The binding site on the molybdopterin synthase sulfur carrier subunit posed a mixed chemical problem. Its strands exposed hydrophobic side chains with charged residues on either side, while its C-terminal pair of glycines offered a partner only backbone atoms. An antibody Fv was mutated against this site, and each mutant was compared with the best design so far. All structures and binding effects reported here were computed, not measured.

Target sequence: MIKVLFFAQIREIIGESSLELQAQGQSISELLRNLSQRNSRFALALQDKKVLCSVNKVLVDELYIIQDGDEVAFFPPVTGG

Starting Fv: VH: QVQLVQSGGGVVQPGRSLKLSCLASGYTRSVISLNWVKQRPGRGLEWIGRIFVKKDTTHYNQDFKDRFTISRDKSKNTLYLQMNSLRPEDTAVYYCARMGLFSIDDWGQGTLVTVSS VL: DIQMTQSPSTLSASVGDRVTITCKASENISDALSWYQQKPGKAPKLLIYGADFLDTGVPSRFSGSGSGTDFTLTISSLQPDDFATYYCGQDESLVLTFGQGTKVEVK

Predicted complex (target, then binder):
């Protein structure tokens, strides 16, 4: 089981702040593809934007391999200072 | 575990200057910025300013911008607050605080500054 | 700057009570809202981030809700350890701001 968190406009479009699912052994890119297939809101939120990802509050790329118990977050780019 | 260890406080007369230090160690999470926060006795939290760790750009609360300067020494992993022209209302505990991806997720222990004649 | 207004300023409660604290932002901050707990003589401690996510080790009796401008912190059944001052804080803008605080004290 992993927990997936959504922030900002990703959360708003999906209509959920988090969900739990099995994704151990998948890459972040595979998880994104699978989430995007759930319904049109997921597809819109995750496919049409430059989405950032973290695992356990560490920024990662799409090649990261998900481990059991990971907390995966998807969020938009922040405005720089 | 990340720790923020503060030093440099004390009792000073009005009009004097003081430089506070905050040693940061053990980062295991992504860090976006380092921050200073003021808390007067019995009062709430007041953000002073921040320094972004990638570019060393700074942003300030306008109430402090003219007298307080934030800097850091990357080689010493130390954040600084330079406070000039101190006034009695600057008497407070000063916290350094780490901003991660989503929140301020770590705080120093606080440094007391007393400005008294 | 984005102003954060908490209410109430002080709240008297007994162990076991349901406690609700509100925080209102002067403009839309989406979900960029955190809740902090502070006990006398101690640094603040993160409780909730992203409006409704509990930080690691925070008891499940704490919960957060809201988005946009209106946010709520709830303690479902107040415990002795929960008498403290609570602050909301936003990080939507480059300038961070905090609510003025809510002191939860023994009735």
């Amino acid at each position: 089981m992993i927990k997936v968190l959504f922030f900002a406009q990703i959360r708003e479009i999906i209509g959920e702040s988090s969900l739990e699912l099995q994704a151990q052994g998948q890459s972040i890119s595979e998880l994104l593809r699978n989430l995007s297939q759930r319904n049109s809101r997921f597809a819109l939120a995750l496919q049409d934007k430059k989405v950032l990802c973290s695992v356990n509050k560490v920024l990662v790329d799409e090649l990261y391999i998900i481990q059991d118990g990971d907390e995966v977050a998807f969020f938009p780019p922040v405005t720089g200072g | 575990q990340v720790q923020l260890v503060q030093s440099g406080g004390g009792v000073v007369q009005p009009g004097r200057s003081l430089k506070l230090s905050c040693l940061a160690s053990g980062y295991t999470r992504s860090v976006i910025s380092l921050n200073w926060v003021k808390q007067r006795p019995g009062r709430g939290l007041e953000w002073i300013g921040r320094i972004f760790v990638k570019k060393d750009t700074t942003h300030y609360n306008q109430d402090f911008k003219d007298r307080f300067t934030i800097s850091r020494d990357k080689s010493k992993n130390t954040l600084y607050l330079q406070m000039n022209s101190l006034r009695p209302e600057d008497t407070a505990v000063y916290y350094c605080a780490r901003m991660g991806l989503f929140s301020i997720d770590d705080w120093g222990q606080g440094t007391l500054v007393t400005v008294s004649s | 700057d984005i102003q954060m207004t908490q209410s109430p300023s002080t709240l008297s409660a007994s162990v076991g009570d349901r406690v609700t604290i509100t925080c209102k932002a002067s403009e839309n901050i989406s979900d960029a809202l955190s809740w902090y707990q502070q006990k006398p003589g101690k640094a603040p401690k993160l409780l909730i981030y992203g409006a409704d996510f509990l930080d690691t080790g925070v008891p499940s009796r704490f919960s957060g809700s809201g988005s946009g401008t209106d946010f709520t912190l709830t303690i479902s059944s107040l415990q002795p350890d929960d008498f403290a001052t609570y602050y909301c804080g936003q990080d939507e803008s480059l300038v961070l701001t905090f609510g003025q605080g809510t002191k939860v004290e023994v009735k």

Residues were numbered sequentially along each chain rather than by an antibody convention. In the starting model, CDR-H3 and CDR-L2 covered the strands around target F7. Acidic light-chain residues paired with target R11 and K57, and CDR-H2 touched the terminal target G81.

## Mutant 1

Heavy-chain F52→Y with light-chain Y49→K and G50→K gave a large predicted loss. Previously, heavy-chain F52 had rested on target G81, light-chain Y49 had contacted target F7, K57 and E71, and the light-chain G50 backbone had hydrogen-bonded to target R11. The mutant could not be placed reliably, so its contacts were unknown. Introducing lysines near target R11 and K57 may have caused repulsion.

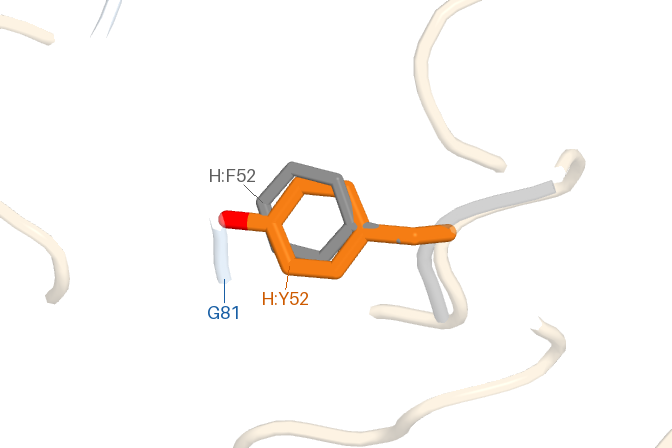
Heavy-chain F52→Y near target G81, overlaid on the earlier pose, with the old side chain gray, the new one orange and the target blue. Dashes in these pictures mark polar contacts in a single prediction; the description keeps to bonds found in a majority of the models.

## Mutant 2

Light-chain S30→R, G50→Q and D55→E were predicted to diminish binding sharply. The arginine did not keep the serine's hydrogen bond to target E12. The glutamine retained the backbone bond to target R11 and added contact with F7, while the glutamate preserved the salt bridge to target K57. Elsewhere, hydrogen bonds from heavy-chain T57 to target G81 and from light-chain Y49 to target E71 disappeared, suggesting that the longer side chains disturbed the fit.

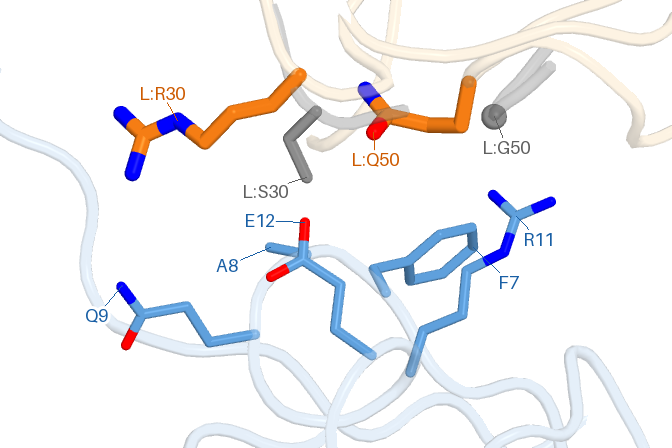
Light-chain G50→Q and S30→R with target F7, A8, Q9, R11 and E12.

## Mutant 3

With light-chain S30→G and F53→M, the Fv was much less likely to bind, by the model. Glycine removed the hydrogen bond to target E12. Methionine touched target L5, F7 and S17 as the phenylalanine had, and heavy-chain L101 gained contact with target L59. A flexible side chain may have covered the strands less well than a flat ring, although the two mutations could not be separated.

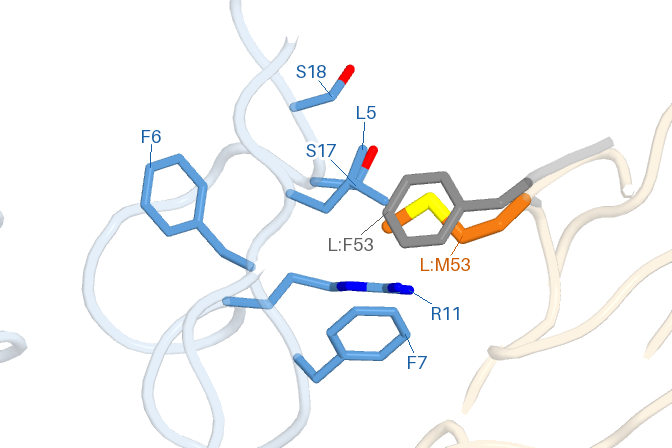
Light-chain F53→M among target L5, F7, R11 and S17.

## Mutant 4

Heavy-chain T28→P and T57→S with light-chain D31→N produced a predicted loss. Heavy-chain position 28 only grazed target V58 in either form, but the serine at 57 gave up the threonine's packing and hydrogen bond at target G81. The light-chain asparagine kept the contacts with target F7, A8 and R11 except for the salt bridge to R11, which required a negative charge. Either change could have contributed.

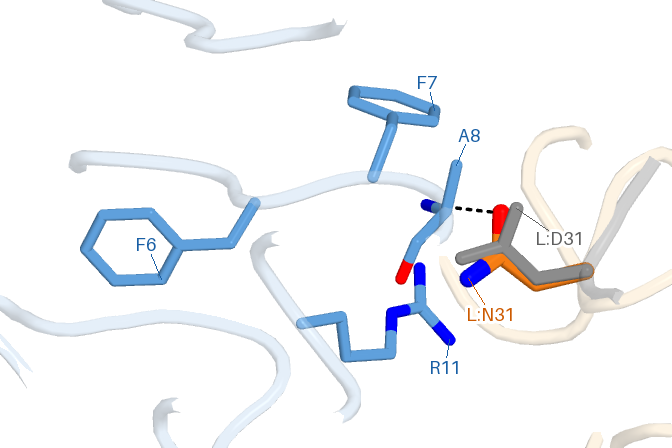
Light-chain D31→N beside target F7, A8 and R11.

## Mutant 5

A large predicted loss followed heavy-chain R50→K and light-chain D91→G. Neither original residue, in CDR-H2 and CDR-L3 respectively, had held a consistent contact with the target, and the mutant yielded no dependable binding pose. The contacts left this result unexplained.

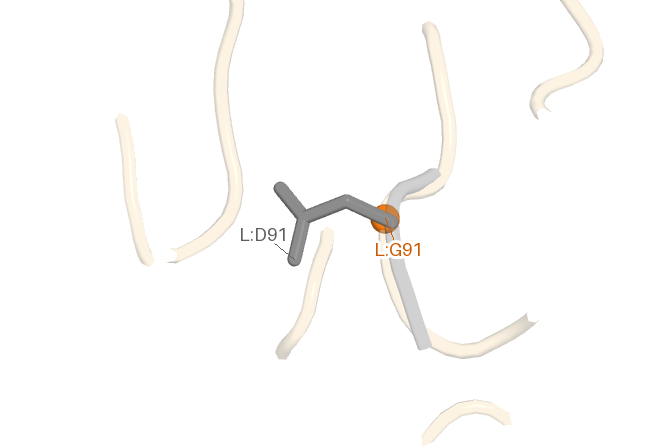
Light-chain D91→G overlaid on the earlier pose, with no target residue close enough to draw.

## Mutant 6

Heavy-chain R29→Q with light-chain L94→M left predicted binding about the same. The glutamine in CDR-H1 still lay against target K57, now without a like charge, and the methionine replaced the leucine against target G80. Any electrostatic relief may have been offset by loss of the hydrogen bond from heavy-chain T57 to target G81. Neither mutation was kept.

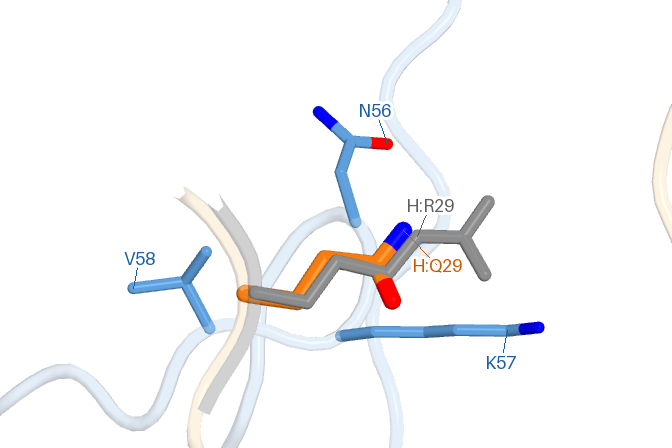
Heavy-chain R29→Q near target N56, K57 and V58.

## Mutant 7

Light-chain A51→V and E92→Y made little difference to predicted binding. Position 51 only brushed target R11 before and after, and position 92 had no persistent target contact, although heavy-chain F52 gained contact with target G80. The result was consistent with both sites being peripheral in this pose. The starting Fv remained the best design so far.

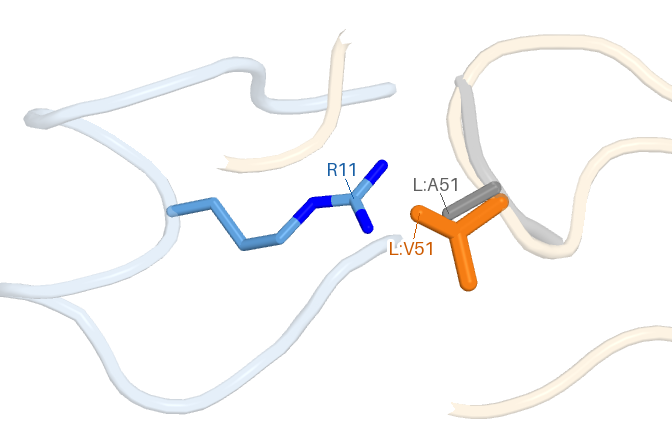
Light-chain A51→V beside target R11.

## Mutant 8

Light-chain D91→G and E92→Y were predicted to boost binding, and both were carried forward. Neither position held a steady target contact before or after. However, heavy-chain D105 formed a salt bridge with target K57, and light-chain Y49 reached target L5. Removing two acidic side chains from CDR-L3 may have adjusted the docking indirectly. Each mutation had appeared with a different partner without benefit, in mutants 5 and 7, so the effect seemed to depend on context.

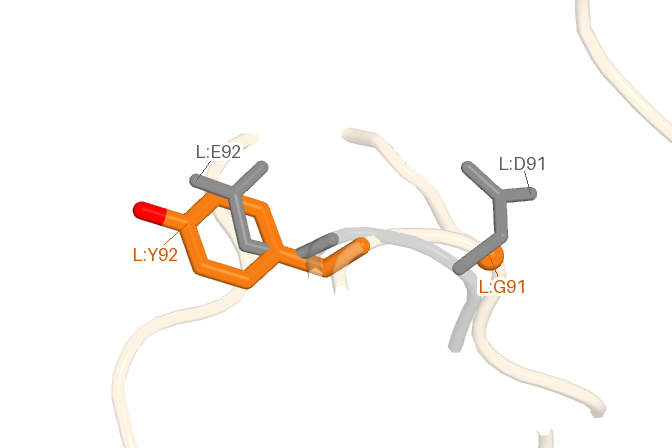
Light-chain E92→Y and D91→G, with no target residue close enough to draw.

## Mutant 9

Heavy-chain R50→K and F52→K with light-chain A32→D gave a predicted gain and became the best design so far. None of the replaced residues had steadily contacted the target in the preceding design. Heavy-chain K50 now lay against target G81 and hydrogen-bonded to its backbone, while heavy-chain K52 bonded to the target G80 backbone. Heavy-chain I32, S33 and M99 also engaged target G81, although the heavy-chain D105 salt bridge was lost and light-chain D32 made no lasting contact.

Lysine amines plausibly suited the tail's exposed carbonyls and terminal carboxylate. Because R50→K had also been part of mutant 5, it was evidently not favorable in every setting.

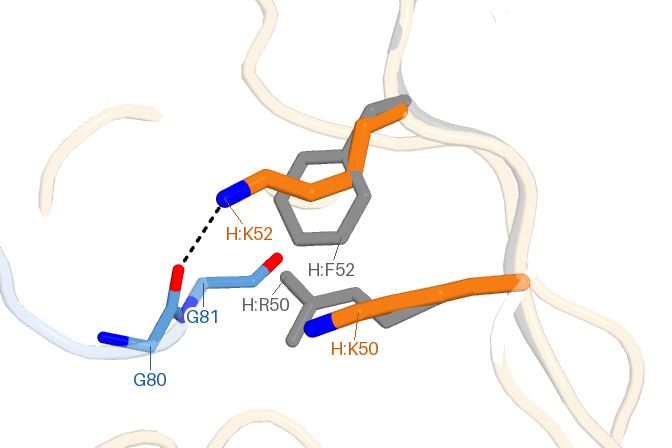
Heavy-chain F52→K and R50→K at target G80 and G81.

## Mutant 10

The Fv carrying heavy-chain S33→T and light-chain F53→M was far less likely to bind, by the model. The threonine lost the serine's hydrogen bond to target G81, and heavy-chain I32 and K50 also released that residue, perhaps because the added methyl group crowded the tail. The methionine kept target L5 and S17 but lost F7 and R11. Two separate parts of the interface were thus eroded together.

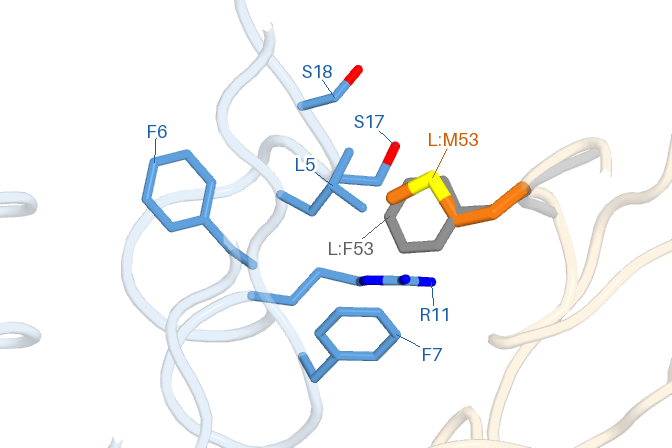
Light-chain F53→M with target L5, F7, R11 and S17.

## Mutant 11

Heavy-chain L101→Y and F102→G with light-chain Y92→T were predicted to diminish binding greatly. Heavy-chain L101 had lain against target K57 and L59, and heavy-chain F102 had covered target F7, A73 and F75. By this stage, the light-chain Y92 backbone had also bonded to target T79 and G80. No trustworthy pose emerged for the mutant. Stripping the ring from the hydrophobic patch was a plausible cause, though it was not tested alone.

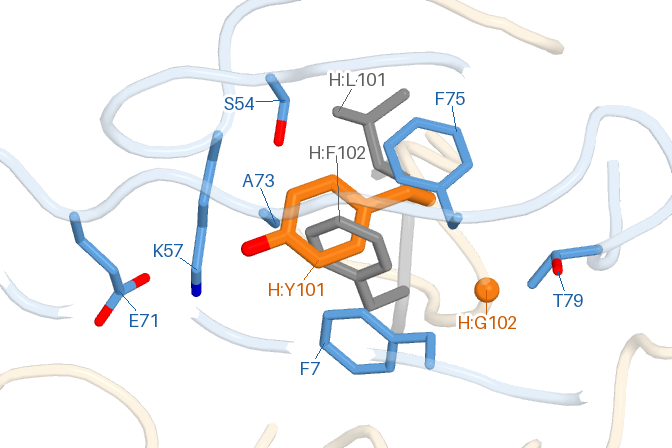
Heavy-chain L101→Y and F102→G with target F7, K57, A73, F75 and nearby residues.

## Mutant 12

Heavy-chain R29→S and M99→F brought a predicted gain, and both were retained. The serine stayed against target K57 without the arginine's positive charge, and the phenylalanine replaced the methionine against target G81. Light-chain Y49 gained a hydrogen bond to target K57 as the light-chain D55 salt bridge to it disappeared. Reduced repulsion may have helped, but mutant 6 had also removed that charge without a net benefit. A flat ring against the glycine backbone was another possible contributor.

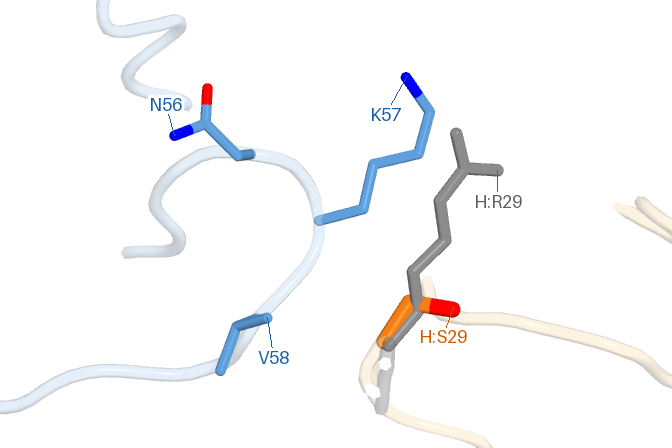
Heavy-chain R29→S near target N56, K57 and V58.

## Mutant 13

Heavy-chain S30→N with light-chain D52→R and F53→M resulted in a large predicted loss. The asparagine kept the hydrogen bond to target L59 and touched V58, but lost the backbone pairing with target K57. The arginine gave up the bond to target S17 and replaced a salt bridge to target R11 with a presumably repulsive like charge. The methionine retained only target L5 and F7, and heavy-chain F102 lost target A73.

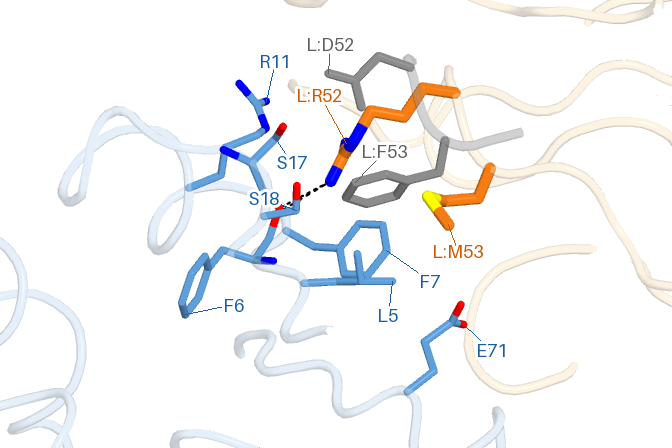
Light-chain F53→M and D52→R with target L5, F7, R11, S17 and nearby residues.

## Mutant 14

Light-chain G50→S and S93→T made the Fv less likely to bind, by the model. The new serine kept the backbone hydrogen bond to target R11 and added contact with F7, while position 93 remained at the fringe of target G80 and G81. No lost contact accounted for the result. Lysine, glutamine and serine at light-chain position 50 had all accompanied predicted losses, hinting that there was little room for a side chain.

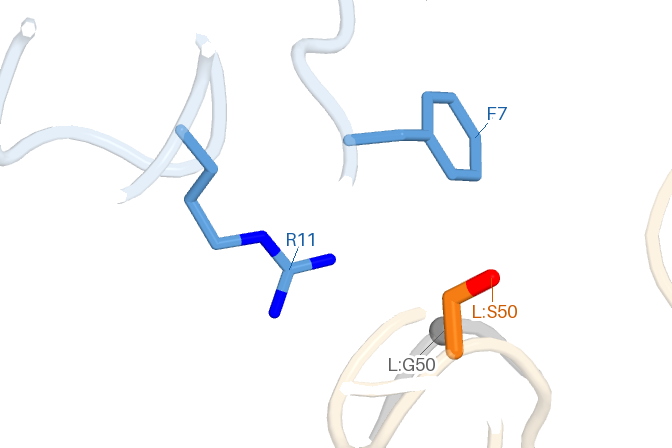
Light-chain G50→S beside target F7 and R11.

## Mutant 15

Heavy-chain S30→I and L101→P were predicted to diminish binding severely. The isoleucine kept the backbone pairing with target K57 and lay against K57, V58 and L59, but had no hydroxyl to bond to the L59 backbone. The proline still touched target K57, though it may have constrained CDR-H3 next to heavy-chain F102. Target K57 also switched from light-chain Y49 back to D55.

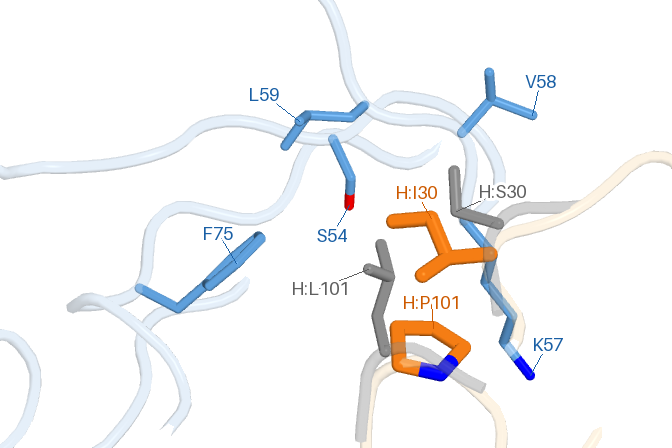
Heavy-chain S30→I and L101→P with target S54, K57, V58, L59 and F75.

## Mutant 16

Heavy-chain K50→S and F99→Y with light-chain D31→K gave a large predicted loss. The new lysine lost the hydrogen bond to target A8 and faced target R11 with a like charge instead of a salt bridge. The serine still bonded to target G81 but no longer packed against it. The tail appeared to shift, since heavy-chain I32, S33 and position 99 moved from target G81 to G80 while heavy-chain K52 did the reverse. Both the charge reversal and this shift were possible causes.

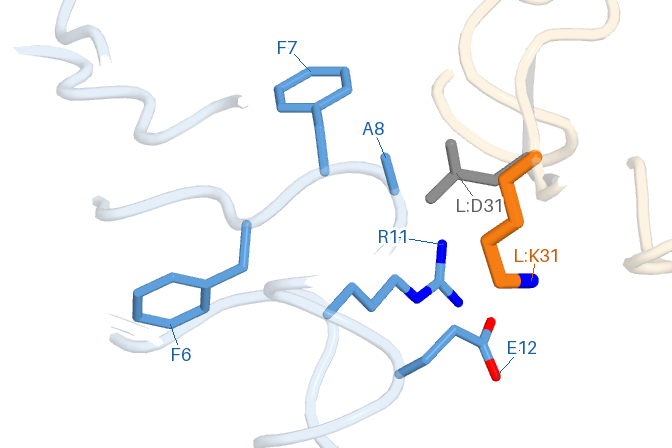
Light-chain D31→K with target F7, A8, R11 and E12.

## Mutant 17

Heavy-chain K50→R and light-chain D32→A, which restored two starting residues, left the Fv much less likely to bind, by the model. The arginine touched target G81 but lost the lysine's hydrogen bond, and light-chain position 32 had no steady contact in either form. Heavy-chain S29 and S30 lost their hold on target K57, and CDR-H3 rearranged over target A73 and F75. Heavy-chain K52 was therefore insufficient without at least one of its companions from mutant 9.

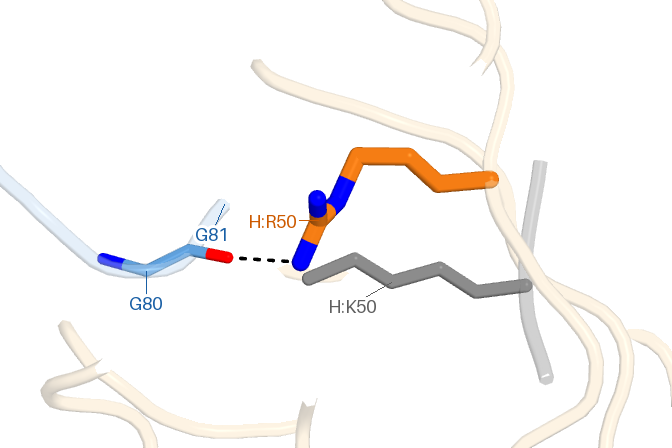
Heavy-chain K50→R at target G80 and G81.

## Mutant 18

Heavy-chain S30→R with light-chain D52→S produced a large predicted loss. The arginine touched target V58 but lost the hydrogen bonds to the target K57 and L59 backbones. The new light-chain serine scarcely reached target R11 and S17, where the aspartate had made a salt bridge and a hydrogen bond. Polar anchors on both sides of the hydrophobic patch were thus removed at once.

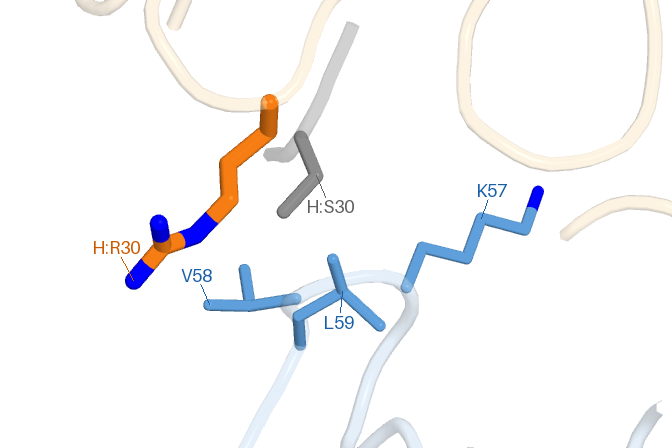
Heavy-chain S30→R with target K57, V58 and L59.

## The resulting design

Mutant 12 was the best design overall. It combined heavy-chain R29→S, R50→K, F52→K and M99→F with light-chain A32→D, D91→G and E92→Y. It was far more likely to bind than the starting Fv, by the model, and its interface was predicted with confidence.

Final Fv: VH: QVQLVQSGGGVVQPGRSLKLSCLASGYTSSVISLNWVKQRPGRGLEWIGKIKVKKDTTHYNQDFKDRFTISRDKSKNTLYLQMNSLRPEDTAVYYCARFGLFSIDDWGQGTLVTVSS VL: DIQMTQSPSTLSASVGDRVTITCKASENISDDLSWYQQKPGKAPKLLIYGADFLDTGVPSRFSGSGSGTDFTLTISSLQPDDFATYYCGQGYSLVLTFGQGTKVEVK

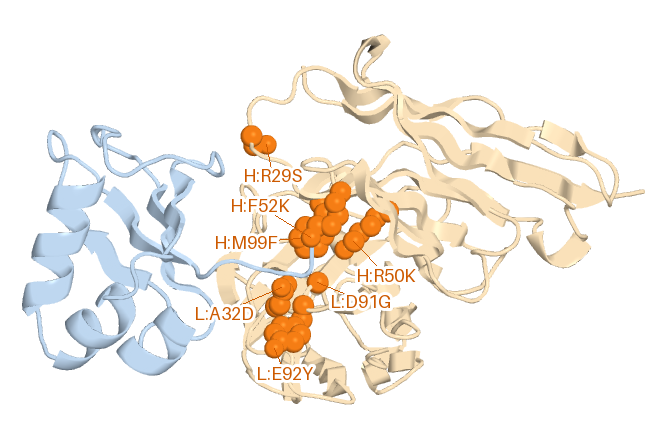
The final complex, with the target pale blue, the Fv pale orange and side chains that differ from the start shown as orange spheres.

## What the predictions favored

Because mutations were made in groups, these preferences were inferences rather than isolated effects. Over the target's strands, the predictions favored aromatic rings: heavy-chain F102 on target F7, A73 and F75, light-chain F53 on target L5 and F7, and light-chain Y49 between target F7 and K57. Around target R11, they favored aspartates at light-chain positions 31 and 52, with glycine at 50. Along target K57 to L59, they favored a small hydrogen-bonding serine at heavy-chain position 30, accompanied by uncharged S29 and L101.

At the target's glycine tail, the favored arrangement supplied hydrogen bonds from heavy-chain K50, K52 and S33 and the light-chain G91 backbone, with heavy-chain I32 and F99 providing packing. Light-chain D32 and Y92 belonged to the favored combination despite having no steady contact in the final model. The changes to avoid, by the model, were removing the rings over the strands, neutralizing or reversing the charges facing target R11, and adding bulk at heavy-chain positions 30 and 33 or light-chain position 50.